The target is a Uma2 family endonuclease from Chloroflexota, possibly a single domain of it.

Target sequence: MSEGLENRERDLEKKRKDYAEGGIPEYWIIDPQEQKITVLKLEGVAYAVHGEFAPGVSASSALLNGFSVDVEAVFAAAKQ

Starting antibody Fv, numbered sequentially along each chain: VH: QVQLQQWGAGLLKPSETLSLTCAVYGVSFRGFLWYWIRQPPGKGLEWIGEIIHSGSTNYNPSLKSRVTISVDTSKNQFSLKLSSVTAADTAVYYCARNLGFIIIIGMGMPDIWGQGTMVTVSS VL: DIQMTQSPSSLSASVGDRVTITCRASQSVFFLLNWYQQKPGKAPKLLIYAASNLQSGVPSRFSGSGSGTDFTLTISSLQPEDFATYYCQQYFDISLTFGQGTKLEIK

Here is the predicted structure of the unmutated complex.
């Protein structure tokens, strides 16, 4: 459990850095363990947090107005 | 106009290395993911891997021991090398642009594709 | 890898028919599922992204639904230009995988 979590955190950090260096404008992280969605927006050469969203709210895009995802529904589907 | 043009040798012998190049016109590399995807005759699509402007790559695990994708940003080009080919590697190979979000605008949307290169590995 | 299985492998239908194609993932991909159309000799064209979002320029007769492991592409009133092979593709895992395809033939 804890070893797997540490490996996952390291992998996410590497992806965040790689995508920022590649200029990827927006990056979403779906975390089933913490039941949250984190939306990152590229600002310059690094990501800033646009939002962290838990069940009970919708996760929204910083770039596409009107695009959002019901966080409770996302994690309910993941039980399958 | 944004356009991808690809080239490379189309006929190989077993054990040779496949080498393809994709030139990008009308758009910068930065801000996008760049894909190589193949389609064996009469079969579906198989993702080979991706590269971003910085040179960072991700590969299909079933191919990663034989695959190298690289970028030459000064020429606005990226390339595929697949070593030790066999008849199973016969396919149409496509380069493609994708905006490359995990979830968001343009995600999973290879919206610009090269014309395809048929690569045949003789038996 | 996450395996994507489409049903049916092929089907024939008439102009005006409602057509349904399904896709099943070997594990949850949440809503990270695209649908593509490919006509003979051409590269695939994106139709639906994020399970249910219609790509710009795609006719409204196309729609997508589903989440988790089970997804559906629907064409509400089939047109002659819709004969093609259709693919689903997941984007949850870094290693992208496609379904094997569904060939749609117009009677």
């Amino acid at each position: 459990m804890s070893e797997g979590l540490e490996n996952r955190e390291r992998d996410l950090e590497k992806k965040r850095k790689d995508y920022a260096e590649g200029g990827i404008p927006e990056y979403w992280i779906i975390d089933p363990q913490e039941q949250k969605i984190t939306v990152l927006k590229l600002e310059g050469v690094a990501y800033a947090v646009h939002g962290e969203f838990a069940p009970g709210v919708s996760a929204s895009s910083a770039l596409l107005n009107g695009f959002s995802v019901d966080v409770e529904a996302v994690f309910a589907a993941a039980k399958q | 106009q944004v356009q991808l043009q690809q080239w490379g040798a189309g006929l190989l012998k077993p054990s040779e290395t496949l080498s393809l190049t994709c030139a990008v016109y009308g758009v910068s590399f930065r801000g996008f993911l760049w894909y190589w995807i193949r389609q064996p005759p009469g079969k579906g699509l198989e993702w080979i891997g991706e590269i971003i402007h910085s040179g960072s790559t991700n590969y299909n695990p079933s191919l990663k021991s034989r695959v190298t994708i690289s970028v030459d940003t000064s020429k606005n080009q990226f390339s595929l090398k697949l070593s030790s080919v066999t008849a199973a590697d016969t396919a149409v190979y496509y380069c493609a642009r994708n905006l490359g979000f995990i979830i968001i605008i343009g995600m999973g949307m290879p919206d610009i594709w090269g014309q395809g290169t048929m690569v045949t590995v003789s038996s | 890898d996450i395996q994507m299985t489409q049903s049916p492998s092929s089907l024939s239908a008439s102009v005006g028919d409602r057509v349904t194609i399904t896709c099943r993932a070997s594990q949850s991909v949440f809503f990270l599922l695209n649908w593509y159309q490919q006509k003979p000799g051409k590269a695939p064209k994106l139709l639906i992204y994020a399970a249910s979002n219609l790509q710009s320029g795609v006719p409204s007769r196309f729609s997508g639904s589903g989440s988790g492991t089970d997804f559906t592409l629907t064409i509400s009133s089939l047109q002659p230009e819709d004969f093609a092979t259709y693919y689903c593709q997941q984007y949850f895992d870094i290693s992208l995988t496609f379904g094997q395809g569904t060939k749609l033939e117009i009677k």

Every structure and binding effect described here is computed rather than measured.

## Candidate 1: VH 107

VH M107G, in CDR-H3, is predicted to improve binding and becomes the template. Neither methionine nor glycine keeps steady contact with the target, but VL Phe31 now reaches target Trp28. Any benefit is probably indirect, perhaps through a more flexible loop.

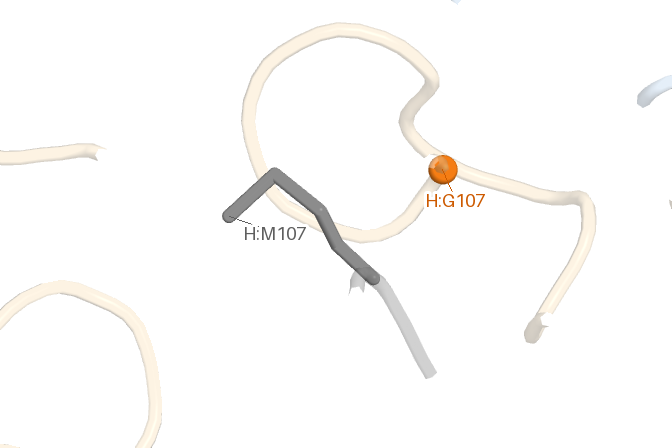
VH M107G has no target residue close enough to draw; close-ups show old side chains gray, new ones orange and target residues blue. Dashes in these pictures mark polar contacts in a single prediction; the text goes by what most predictions agree on, which may be fewer bonds.

## Candidate 2: VL 50

VL A50G leaves predicted binding about the same and is not kept. Losing the CDR-L2 methyl group removes packing against target Phe67, while CDR-H3 trades some contacts for others. The alanine's contribution appears dispensable.

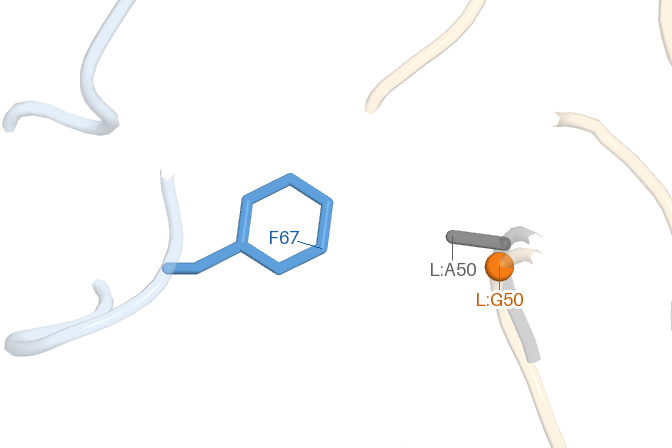
VL A50G beside target Phe67.

## Candidate 3: VL 30 and 92

With VL F30G and F92Y, the design underperforms in silico, so the template stays. VL Phe30 in CDR-L1 covers target Ile30, Pro32, Val74, Phe75 and Ala78, whereas glycine only grazes Val74. VL Tyr92 picks up target Ile30, but uncovering that hydrophobic patch probably costs more.

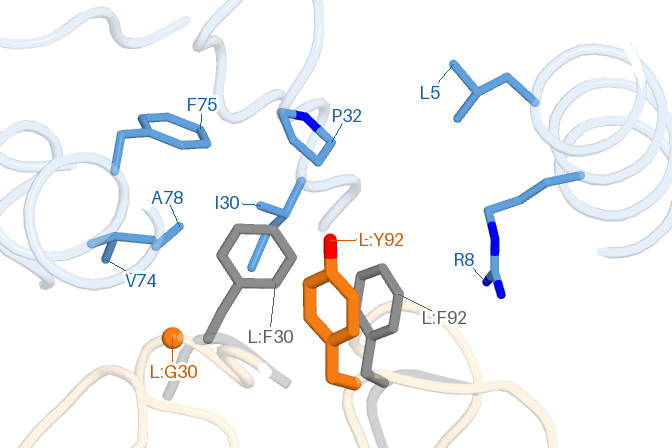
VL F30G and F92Y with target Arg8, Ile30, Pro32, Val74, Phe75 and Ala78.

## Candidate 4: VH 52, 54, 101 and VL 31

VH I52Y, S54G and F101V plus VL F31L are predicted to diminish binding and are dropped. In the template, VH Ile52 lies against target Asp18 and Tyr19, VH Phe101 against Leu63 and Leu64, and VL Phe31 against Trp28, Ile30, Val69 and Val74. The candidate yields no reliable pose, so the cause cannot be traced.

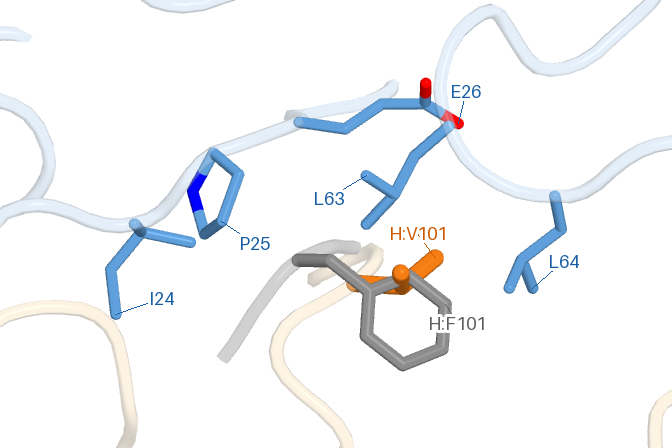
VH F101V near target Glu26, Leu63 and Leu64.

## Candidate 5: VL 31

VL F31W makes little predicted difference, and phenylalanine stays. The indole keeps the same hydrophobic partners and extends to target Ile37, suggesting room for a larger ring but no reward for it.

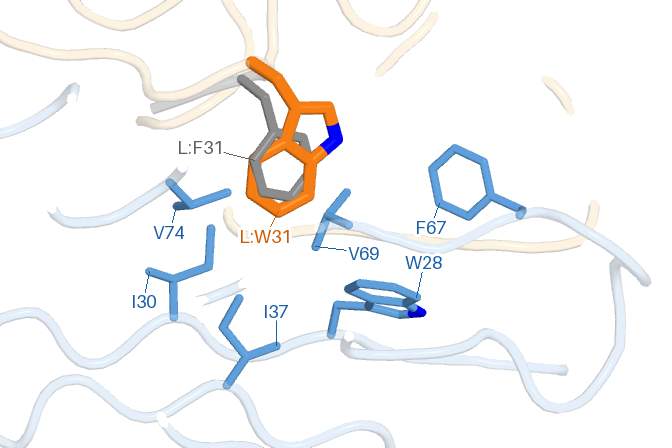
VL F31W among target Trp28, Ile30, Ile37, Val69 and Val74.

## Candidate 6: VL 30

VL F30Y performs on a par with the template in silico and is set aside. Tyrosine covers the same patch as phenylalanine, and its hydroxyl finds no hydrogen-bond partner on the target. The shared ring seems to be what counts.

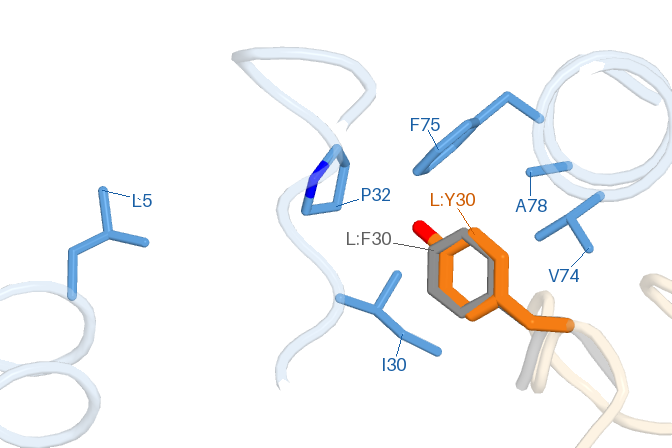
VL F30Y against target Ile30, Pro32, Val74, Phe75 and Ala78.

## Candidate 7: VH 33, 52, 102 and VL 31

Combining VH L33F, I52F and I102T with VL F31I is predicted to impair binding severely; none is kept. The template's VH Ile102 pairs its backbone with target Glu26 and packs against Trp28 and Phe67, a greasy setting that may suit threonine poorly. Without a trustworthy pose, however, the contacts cannot explain the loss.

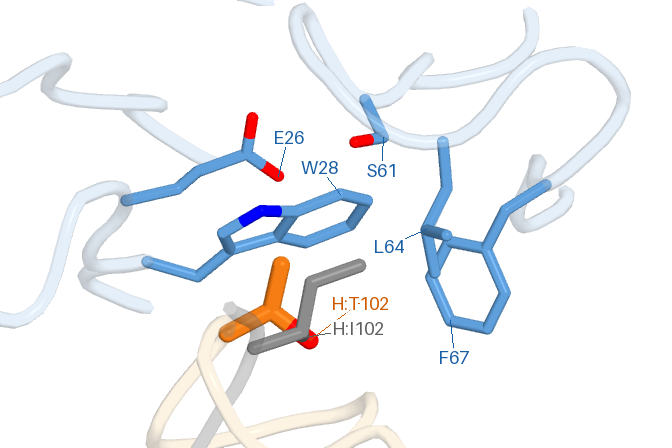
VH I102T near target Glu26, Trp28 and Phe67.

## Candidate 8: VH 32, 101, 110 and VL 94

VH F32N, F101L and P110S with VL I94D leave predicted binding level, and the template stands. VL Asp94 turns a glancing contact with target Lys15 into a salt bridge, while VH Leu101 holds target Leu64 but loses Leu63. These effects may cancel; the other replacements hardly meet the target.

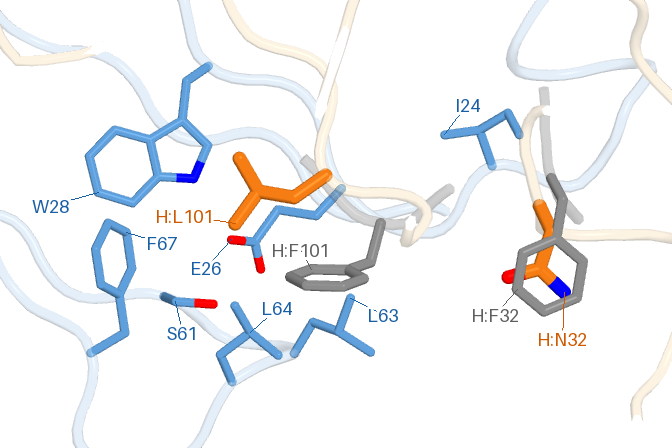
VH F101L and F32N with target Ile24, Leu63 and Leu64.

## Candidate 9: VH 100–102 and VL 92

VH G100F, F101L and I102F plus VL F92V roughly match the template in silico and are not adopted. VH Leu101 leaves target Leu63 and Leu64, and VH Phe102 keeps Phe67 but loses the backbone bond to Glu26. VH Phe100 only brushes the target, and VL Val92 makes no lasting contact. These thinner contacts do not explain the even result.

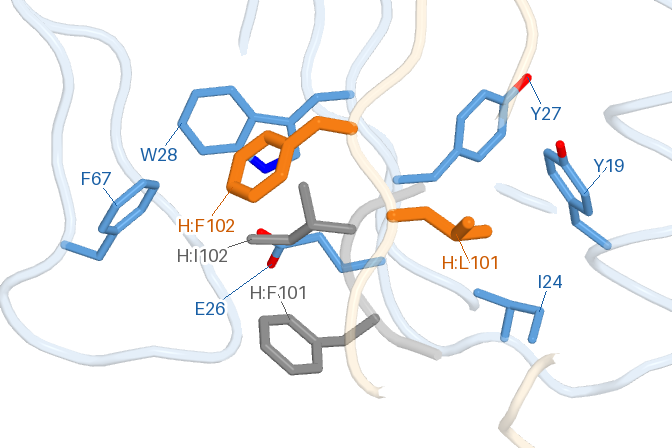
VH F101L and I102F near target Glu26, Trp28 and Phe67, with the old binder laid onto the new pose.

## Candidate 10: VH 32, 102 and VL 31, 49

Together, VH F32Y and I102T with VL F31Q and Y49W underperform in silico and are discarded. VL Gln31 gives up the hydrophobic patch around target Val69, and VH Thr102 loses Phe67 and the Glu26 backbone bond. The new aromatics make only light contact. Polar side chains at these nonpolar sites are the likely, though unisolated, cause.

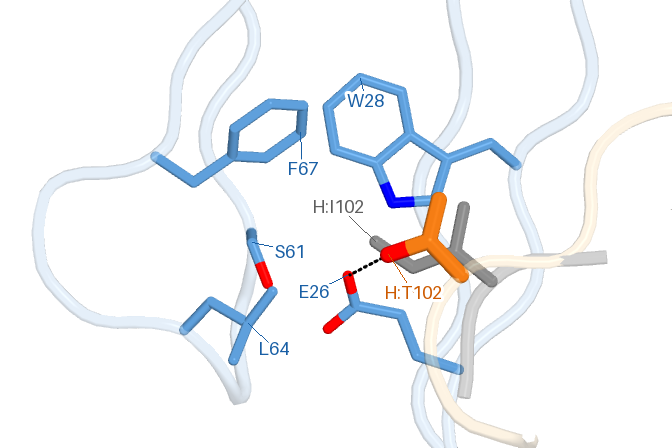
VH I102T beside target Glu26, Trp28 and Phe67.

## Candidate 11: VH 102

Alone, VH I102F has no clear effect on predicted binding, so isoleucine remains. Phenylalanine rests on target Glu26 without the backbone bond or the packing on Trp28 and Phe67. Those particular contacts therefore seem inessential.

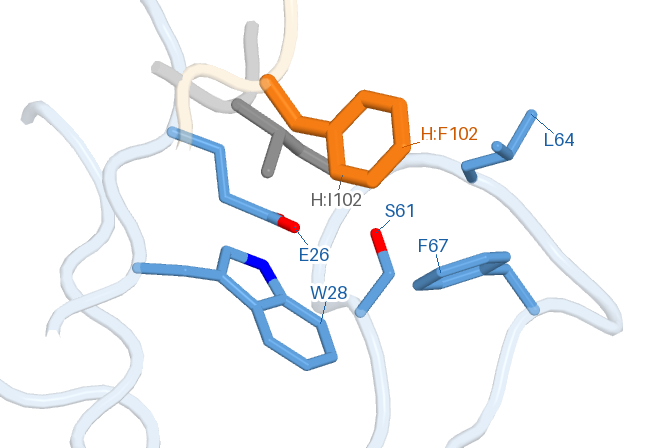
VH I102F with target Glu26, Trp28 and Phe67.

## Candidate 12: VH 29, 33, 102 and VL 92

VH F29L, L33I and I102L with VL F92Y are predicted to boost binding and form the new template. VL Tyr92 in CDR-L3 packs against and hydrogen-bonds to target Arg8, where phenylalanine had no steady partner. VH Ile33 firms up contact with target Tyr19, VH Leu102 merely grazes Glu26, and VH Leu29 stays off the target. The Arg8 and Tyr19 contacts plausibly help, although tyrosine did not engage Arg8 in candidate 3, so context appears to matter.

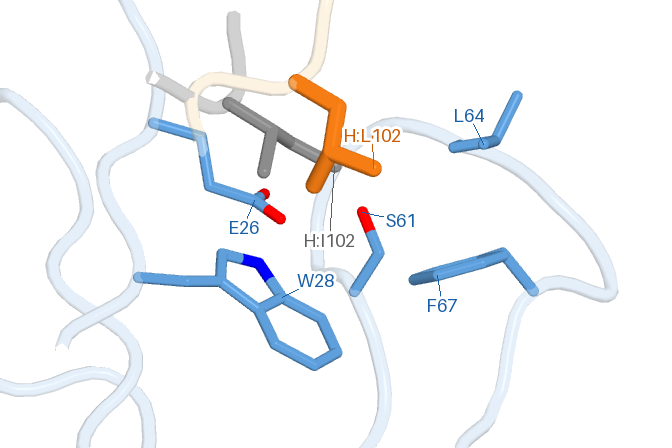
VH I102L near target Glu26, Trp28 and Phe67.

## Candidate 13: VH 102, 105 and VL 31, 94

VH L102F and I105L plus VL F31I and I94V are predicted to impair binding, leaving the template in place. VH Phe102 gains target Trp28 and Phe67, and VH Leu105 shifts its packing from Trp28 to Leu12. However, VL Ile31 loses target Ile30, the neighboring VL Phe30 loses Ile30 and Phe75, and VL Val94 loses Asp11. Weakened VL packing is a reasonable suspect.

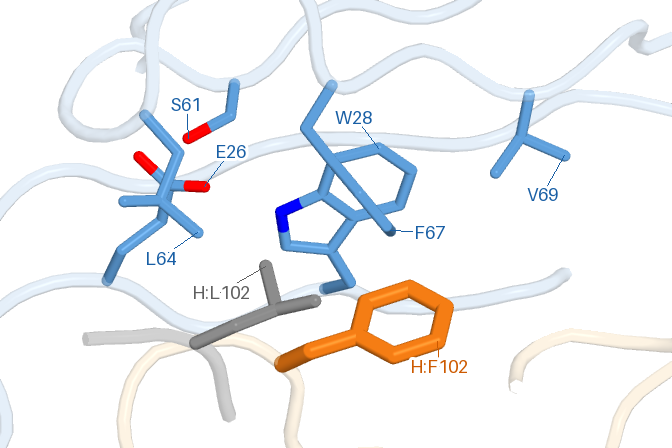
VH L102F beside target Glu26, Trp28 and Phe67.

## Candidate 14: VH 105

By itself, VH I105L is neutral in silico and is not retained. Leucine swaps packing on target Trp28 for Leu12 and bonds to the Trp28 backbone, apparently an even trade. This points toward the other replacements as the source of candidate 13's decline.

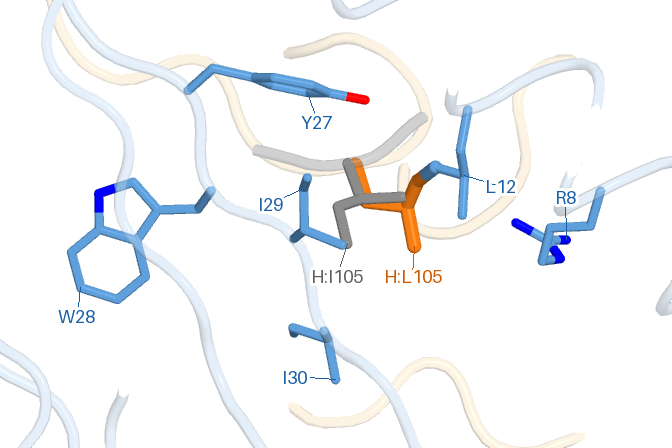
VH I105L with target Leu12 and Trp28.

## Candidate 15: VH 98 and 104

With VH N98S and I104T, the design outperforms the template in silico by a wide margin and takes its place. VH Thr104 exchanges packing on target Trp28 for a hydrogen bond from its backbone to Tyr19; VH 98 makes no steady contact before or after. VH Leu102 gains a backbone bond to target Glu26, VH Ile105 reaches Asp11, and VL Tyr92 adds Ile30. CDR-H3 seems to seat better as a whole, and neither replacement can be credited alone.

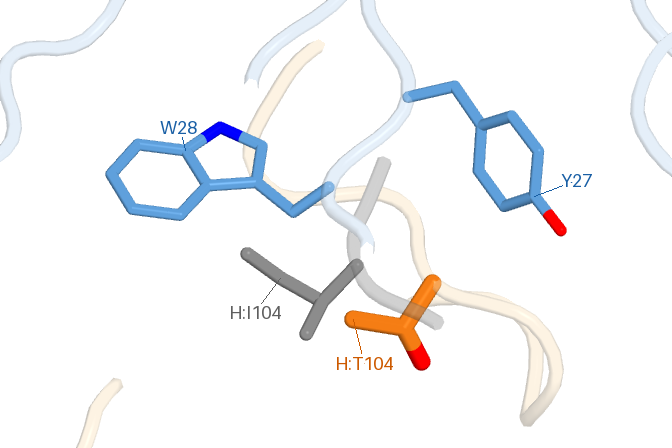
VH I104T near target Tyr27 and Trp28.

## Candidate 16: VH 102

VH L102R is predicted to diminish binding sharply and is rejected. Leucine packs on target Trp28 and Phe67, whereas arginine moves to Tyr19 and Tyr27. Despite new backbone bonds, VH Ile33 loses target Tyr19, VH Phe101 loses Leu64, and VH Glu50 loses its salt bridge with Lys15. The charge probably fits the hydrophobic site badly and displaces the loop.

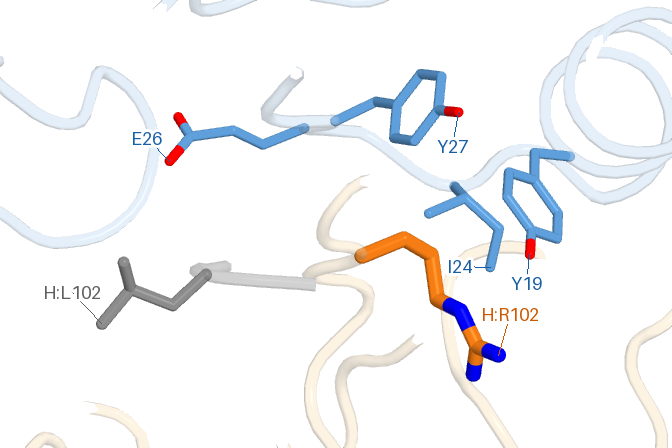
VH L102R near target Tyr19, Glu26 and Tyr27, with the old binder laid onto the new pose.

## What the predictions favor

Candidate 15 is the best overall, with a confidently modelled interface and far better predicted binding than the start. It carries VH F29L, L33I, N98S, I102L, I104T and M107G, plus VL F92Y.

Final sequence: VH: QVQLQQWGAGLLKPSETLSLTCAVYGVSLRGFIWYWIRQPPGKGLEWIGEIIHSGSTNYNPSLKSRVTISVDTSKNQFSLKLSSVTAADTAVYYCARSLGFLITIGGGMPDIWGQGTMVTVSS VL: DIQMTQSPSSLSASVGDRVTITCRASQSVFFLLNWYQQKPGKAPKLLIYAASNLQSGVPSRFSGSGSGTDFTLTISSLQPEDFATYYCQQYYDISLTFGQGTKLEIK

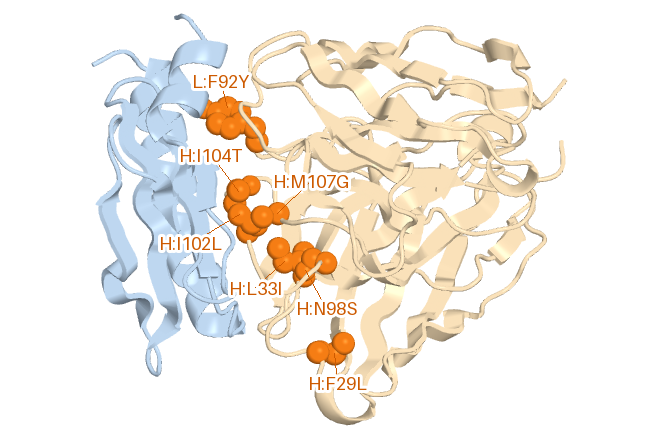
The final complex, with the target pale blue, the binder pale orange and side chains that differ from the start as orange spheres.

The predictions favor aromatics at VL 30 and 31, covering the target's hydrophobic surface around Ile30 and Val74. They also favor a nonpolar VH 102 by target Trp28 and Phe67, in a CDR-H3 whose backbone bonds to Glu26 and Trp28. Glycine at VH 107 and the VH Ser98–Thr104 combination appear to help that loop settle.

Around this core, the preferred design places VL Tyr92 on target Arg8, VH Ile33 and Ile52 on Tyr19, VH Glu50 on Lys15 and VH Phe101 on Leu63 and Leu64, though no single replacement tests these individually.

Avoid arginine at VH 102 above all. Threonine there, aromatics at VH 52, and non-aromatic residues at VL 30 or 31 also warrant caution, since they appear only in combinations predicted to bind worse.